Stepwise mutation of a nanobody against a DUF2093 domain-containing protein

The target was a DUF2093 domain-containing protein from Alphaproteobacteria: MLPSGLPGEAKIKYLDADFEILKMGKFVICAVTNEQILLEDLKYWSVDLQEPYVDAEAAVKRWKEMQPTA

The starting nanobody, numbered sequentially along its chain, was: QVQLVESGGGSVQAGGSLRLSCAASGSISSFFMMGWFRQAPGKEREGVAALFPDVDYTYYANSVKGRFTVSLDNAKNTVYLQMNSLKPEDTALYYCAAAHKRFLFGFEPENFKYWGQGTQVTVSA

Here is the predicted structure of the unmutated complex.
Amino acid sequence: MLPSGLPGEAKIKYLDADFEILKMGKFVICAVTNEQILLEDLKYWSVDLQEPYVDAEAAVKRWKEMQPTA
Amino acid sequence: QVQLVESGGGSVQAGGSLRLSCAASGSISSFFMMGWFRQAPGKEREGVAALFPDVDYTYYANSVKGRFTVSLDNAKNTVYLQMNSLKPEDTALYYCAAAHKRFLFGFEPENFKYWGQGTQVTVSA
């Protein structure tokens, strides 16, 4: 048992319909807000950028930043 | 499977208005983004306007800002495109499209899984 007991950050490959766990862990970090996202709560991500988002608002914020003609 | 069906296209004089409708056969709540694309003869399909069912935000291409309004009627599972102050350069085949909540970035055609058949809009000078 590790003294700190803190859950590890997972390493994820993001796909269109699902994601693959490359390295086991309990959470990922939202690329926009830096908040932790439990894997069980993960609903939004970008396949192109390979990054997760905590909610729809974070996903839309990144989407707006990535538009070349916005 | 979700089907998208456009309607409301037609011919109009410059300065006129049209409202396009896009009826969805399934629940709109499964989508991250819904929107309208258009394709003029000899040109690539381009994004026109989008909305995000879960967020109060709408996006417009610069060429249509202030003239077009995209909206959603959840009760009818229908997305609308109100087109005002139409110009001849708005002439194109207009498509409704939708993308899942596990979205791909970009307002590019390859990022959308569901497409309608298209509805023609023709604007005379």

All structures and binding changes were computed rather than measured, with each variant judged by how a predictive model scored its interface.

The first step, Gly106Thr in CDR3, ranked level with the starting design. Glycine had only grazed target Trp63 and Gln67, and threonine made similarly slight contact with target Met66 and Gln67. Although binder Leu104 gained packing on target Ala59, the new side chain apparently added little, and it was not retained.

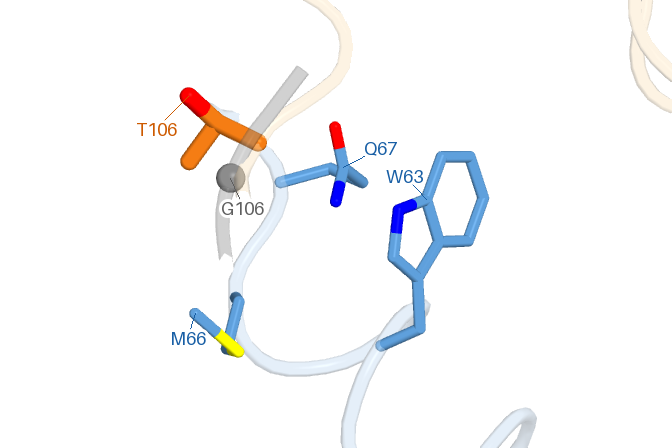
Gly106Thr near target Trp63, Met66 and Gln67, with the old side chain gray, the new one orange and target residues blue. Dashes in these pictures mark polar contacts in a single prediction; the text follows the consensus of the predictions, so the two can differ.

In the second step, Met33Ile+Arg102His was superior by the score and became the parent. In CDR1, isoleucine lay against target Trp63, as methionine had. In CDR3, histidine kept arginine's packing on target Trp45 while adding contact with Ala17 and a hydrogen bond to the Asp16 backbone. Binder Phe103 also formed a backbone hydrogen bond with target Trp45. A compact ring that can both pack and hydrogen-bond plausibly suited this site, although the two mutations were not separated.

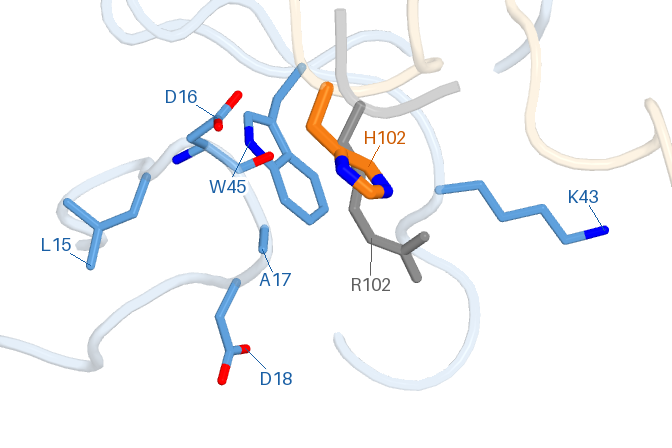
Arg102His beside target Asp16, Ala17 and Trp45.

The third step, Phe103Gly, was expected to enhance affinity and was carried forward. This CDR3 residue kept its backbone hydrogen bond with target Trp45 and added one with Val47. Nearby, binder Phe105 gained packing on target Trp45 and Ala59, and the Gly106 backbone bonded to target Trp63. Removing the ring probably let the loop lie closer along the target strand and seated Phe105 more fully.

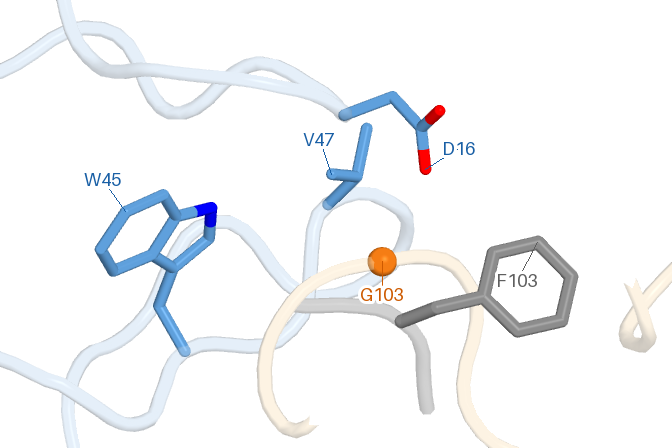
Phe103Gly with target Asp16, Trp45 and Val47.

Phe52Tyr+Leu104Pro, the fourth step, ranked far worse and was discarded. In the parent, Phe52 of CDR2 rested on Val60 and Trp63 of the target helix, and Leu104 of CDR3 on target Val47 and Asp48. The variant could not be placed reliably on the target. A hydroxyl on a nonpolar surface or a proline constraining the loop could each have been responsible.

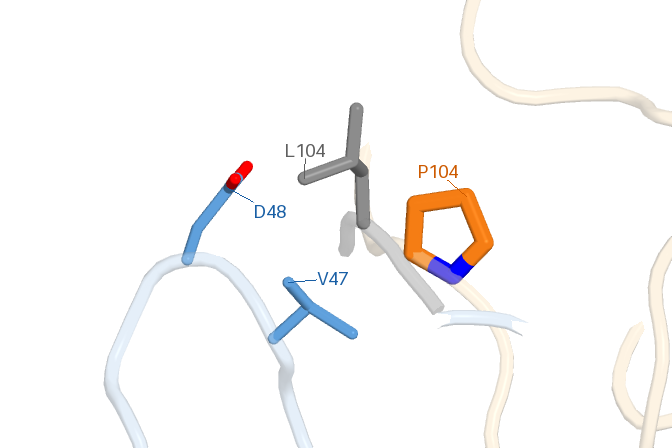
The site of Leu104Pro, with target Val47 and Asp48.

The fifth step, Val55Pro+Leu104Tyr, was inferior by the score and was also dropped. Proline in CDR2 preserved valine's contacts with target Ala56, Glu57 and Val60, while tyrosine added target Asp16 to leucine's partners. However, binder Asp54 lost its hydrogen bond to target Tyr44, and binder Lys113 its salt bridge with target Asp16. The extra packing may not have offset these polar losses, and neither mutation could be singled out.

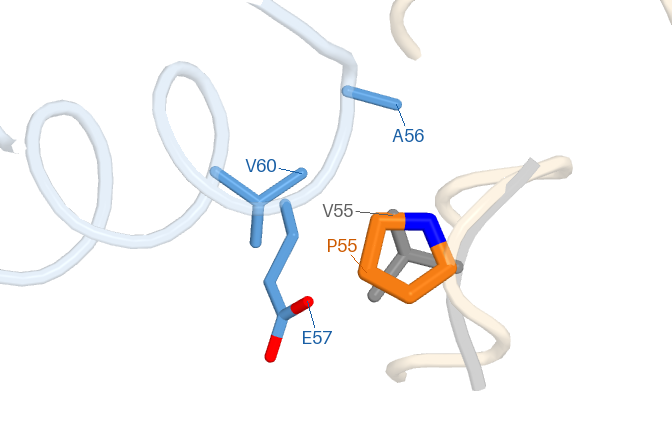
Val55Pro against target Ala56, Glu57 and Val60.

A large reduction in affinity was predicted for the sixth step, Phe32Val+Val55Leu, so the parent stood. Phe32 in CDR1 had spanned target Tyr44, Ala59, Val60 and Trp63, with Val55 on the same helix. No dependable complex was obtained for the variant. Valine may have been too small to replace the ring, or leucine too long for its site.

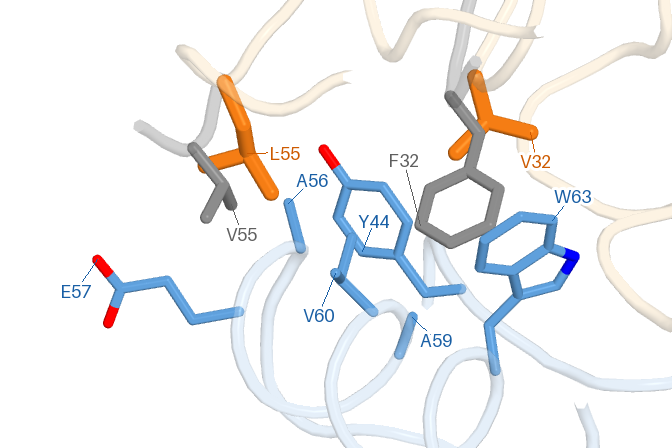
The sites of Phe32Val and Val55Leu, with target Tyr44, Ala56, Glu57, Ala59, Val60 and Trp63.

In the seventh step, Val55Lys+Gly106Val ranked far below the parent and was rejected. The binding arrangement was again too uncertain to interpret. Lysine brought a long, charged chain to a largely nonpolar contact with the target helix, and valine replaced a glycine whose backbone had bonded to target Trp63. The earlier tolerance of similarly shaped threonine at 106 pointed tentatively to the lysine, though that was in a different background.

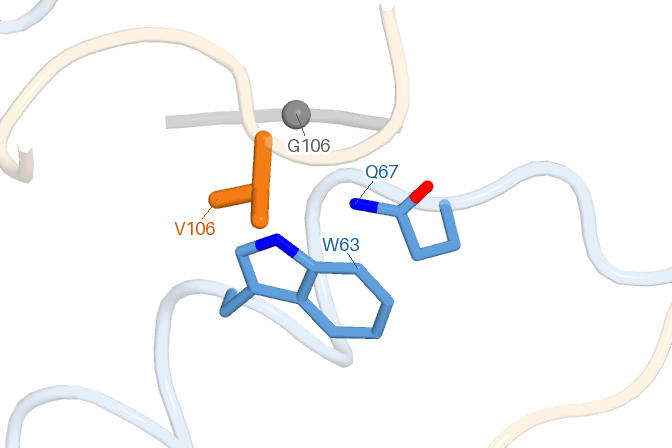
Gly106Val near target Trp63 and Gln67, with the variant laid onto the parent's pose.

The eighth step, His102Tyr+Gly103Leu, was expected to reduce affinity and was not kept. Tyrosine packed on target Asp16, Ala17 and Trp45 but lacked histidine's hydrogen bond, and leucine retained the backbone bond with target Trp45 but not that with Val47. Binder Phe105 left target Trp45 and Ala59 while picking up Leu49. This reversed much of the third step, suggesting that bulk at 103 contributed to the decline.

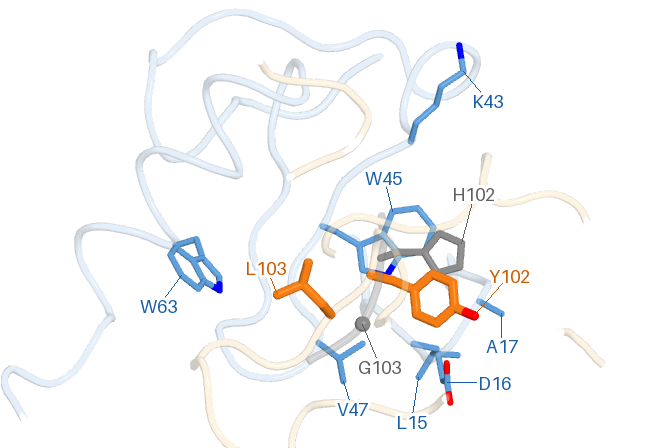
His102Tyr+Gly103Leu among target Asp16, Ala17, Trp45, Val47 and Trp63.

Gly106Arg, the ninth step, left the ranking essentially unchanged and did not replace the parent. Arginine packed on target Met66, a contact that binder Phe105 gave up. The hydrogen bond to target Trp63 passed from the backbone of residue 106 to that of Phe105, and the backbones of binder Phe105 and Phe107 both bonded to target Gln67. These additional bonds brought no clear net benefit.

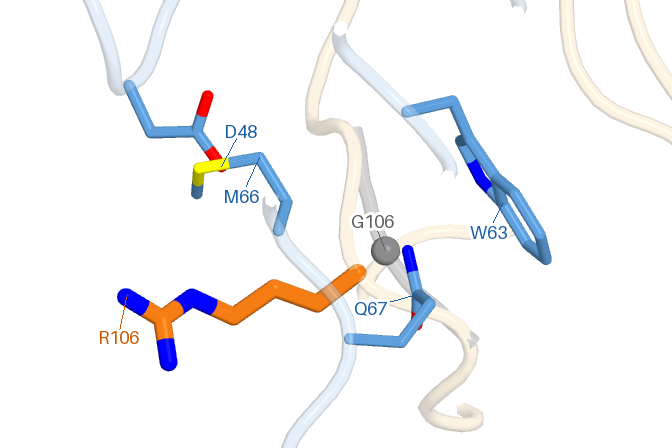
Gly106Arg with target Asp48, Trp63, Met66 and Gln67.

The tenth step, Ile33Met+Ala99Pro, was markedly inferior by the score and was abandoned. The restored methionine still met target Trp63, and neither residue at 99 made lasting contact with the target. Further along CDR3, however, Lys101 lost its packing on target Tyr44 and its backbone bond with Trp45, and His102 lost its bond to target Asp16. Proline may have distorted the loop from its base, although the reversion at 33 could also have contributed.

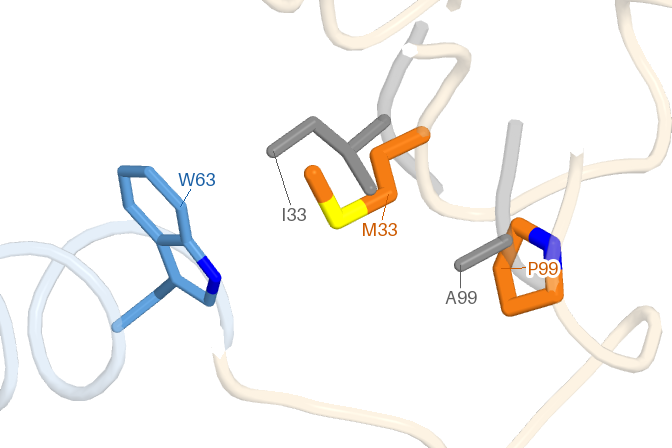
Ile33Met+Ala99Pro, shown with target Trp63.

His102Arg+Gly103Phe restored two starting residues in the eleventh step and ranked much worse, leaving the parent in place. Arginine lacked the hydrogen bond to target Asp16, and phenylalanine lacked the backbone bond with target Val47. The Phe103 ring packed on target Ser46, Tyr53 and Trp63, while binder Phe105 lost target Trp45, Tyr53 and Ala59. The two rings appeared to compete for one site.

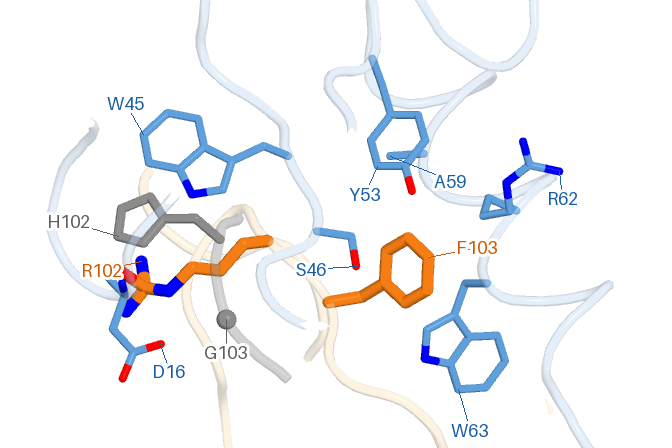
His102Arg+Gly103Phe with target Asp16, Trp45, Ser46, Tyr53 and Trp63, the parent binder being laid onto the new pose.

The twelfth step, Tyr59Met+Phe107Leu, was predicted to reduce affinity sharply and was set aside. Both replacements, in CDR2 and CDR3 respectively, still touched target Trp63. Methionine lost tyrosine's contact with target Gln67, however, and binder Gly106 no longer bonded to target Trp63. Flexible aliphatic chains may have covered the tryptophan less well than flat rings, but their separate effects were unresolved.

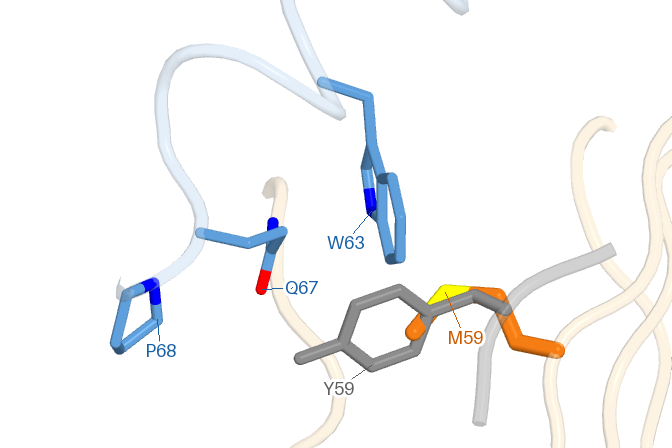
Tyr59Met beside target Trp63, Gln67 and Pro68.

In the thirteenth step, Leu104Gly+Gly106Arg ranked better and became the new parent. Glycine gave up leucine's packing on target Val47 and Asp48, and arginine only brushed target Asp48, Met66 and Gln67. The backbone bonds from binder Phe105 and Phe107 seen in the ninth step reappeared. Since arginine alone had been neutral, the gain seemed to require Gly104, perhaps because a more flexible loop formed those bonds with less strain. The binder's Asp54 hydrogen bond and Lys113 salt bridge were lost, so their loss alone was unlikely to explain the fifth step.

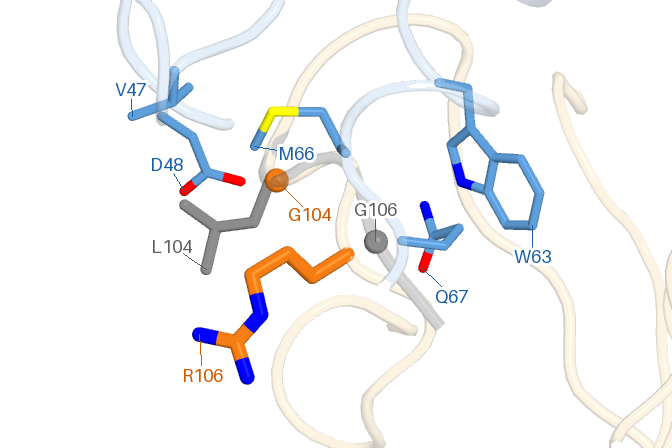
Leu104Gly+Gly106Arg near target Val47, Asp48, Trp63, Met66 and Gln67.

Phe32Tyr+Tyr57Lys, the fourteenth step, was far inferior by the score and was not adopted. Tyr32 hydrogen-bonded to the backbone of target Ala59 and Val60 but lost the packing on Tyr44 and Trp63. In CDR2, Lys57 only skimmed target Glu57 and Val60, where tyrosine had rested on Val60 and Lys64. The binder shifted, and its Lys101 gained a salt bridge with target Asp48 while His102 lost its hold on target Asp16 and Ala17. The new polar contacts apparently could not compensate for the lost packing.

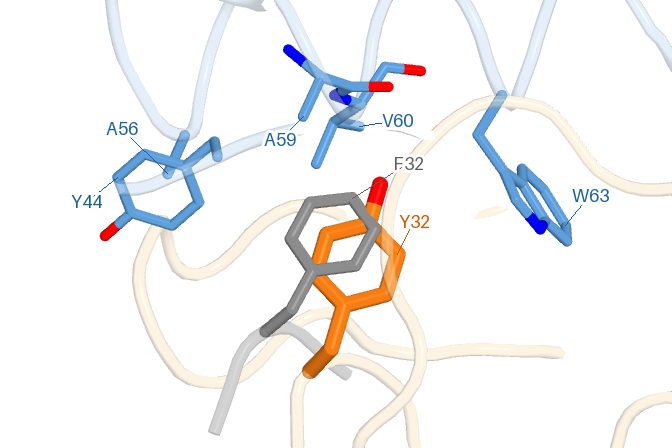
Phe32Tyr with target Tyr44, Ala56, Ala59, Val60 and Trp63.

The fifteenth step, Arg106Asn, ranked worse, so arginine was retained. Both residues made only marginal contact with target Asp48, Met66 and Gln67, and the contacts did not explain the difference. A loose attraction between arginine and target Asp48 was possible, although arginine had offered no advantage over glycine while Leu104 was present.

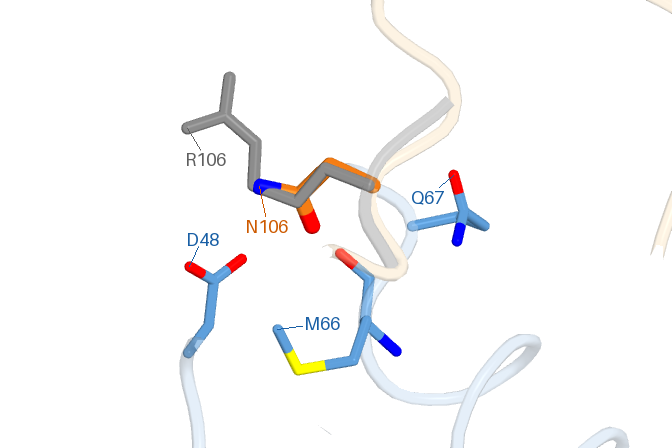
Arg106Asn near target Asp48, Met66 and Gln67.

Phe107Ile, the sixteenth step, was expected to reduce affinity greatly and was discarded. Phenylalanine had packed on target Trp63 while its backbone bonded to Gln67, and with isoleucine no credible binding geometry emerged. This single mutation suggested that hydrophobicity alone was insufficient here, consistent with the decline of the variant carrying Leu107.

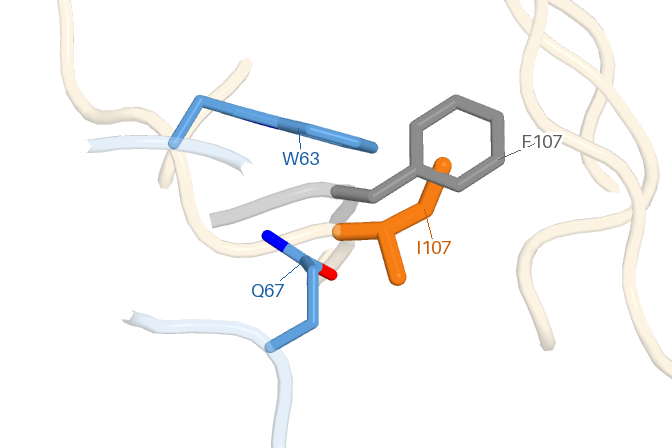
The site of Phe107Ile, with target Trp63 and Gln67.

In the seventeenth step, Tyr57Leu+Phe105Met ranked far worse and was not taken forward. Leucine kept target Val60 but lost Lys64. Methionine still reached target Ser46, Tyr53 and Trp63 and added Arg62 and Met66, but it lost Trp45, Ala59 and the backbone bonds to Asp48 and Trp63. Binder Gly103 also lost its backbone bonds with the target. The Phe105 ring may have held the loop in register, though the effect of Leu57 was not separated.

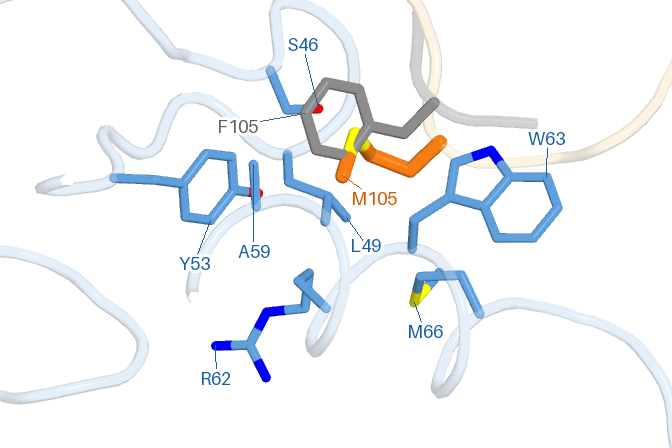
Phe105Met among target Ser46, Tyr53, Arg62, Trp63 and Met66.

The best design overall came from the thirteenth step and carried Met33Ile+Arg102His+Phe103Gly+Leu104Gly+Gly106Arg. It ranked far better than the starting nanobody and had a confidently predicted interface.

Its sequence was: QVQLVESGGGSVQAGGSLRLSCAASGSISSFFIMGWFRQAPGKEREGVAALFPDVDYTYYANSVKGRFTVSLDNAKNTVYLQMNSLKPEDTALYYCAAAHKHGGFRFEPENFKYWGQGTQVTVSA

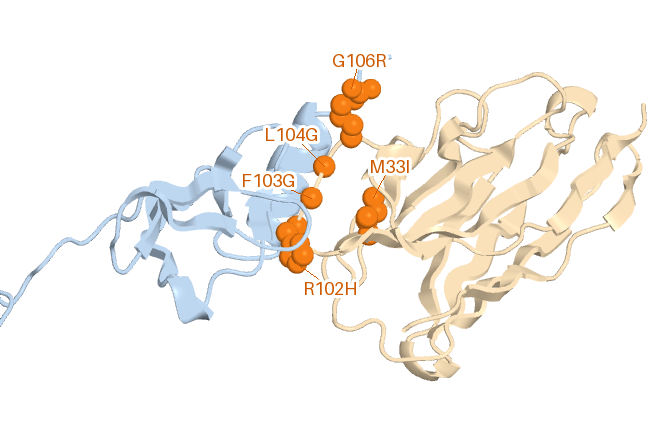
The whole final complex, with the target pale blue, the binder pale orange and side chains that differ from the start as orange spheres.

Taken together, the predictions favored a binder that covered the target helix around Val60 and Trp63 with aromatic residues at 32, 52, 57, 59 and 107, supported by compact nonpolar residues at 33 and 55. The evidence was most direct for Phe107, as the others were changed only in pairs. Along target Tyr44 to Val47, they favored backbone pairing through binder Lys101 and Gly103, with His102 reaching the target's Asp16 loop. Binder Phe105 bridged target Trp45 and Tyr53 to the helix, and its backbone joined that of Phe107 in bonding to target Gln67. Glycine at 104 was favored together with arginine at 106.

The changes to avoid, by these predictions, were bulk at binder position 103 and an aliphatic residue at 107. Variants that introduced proline into CDR2 or CDR3, replaced the other rings covering the helix, or placed hydroxyls or charges against its nonpolar face also ranked worse, although always alongside a second mutation.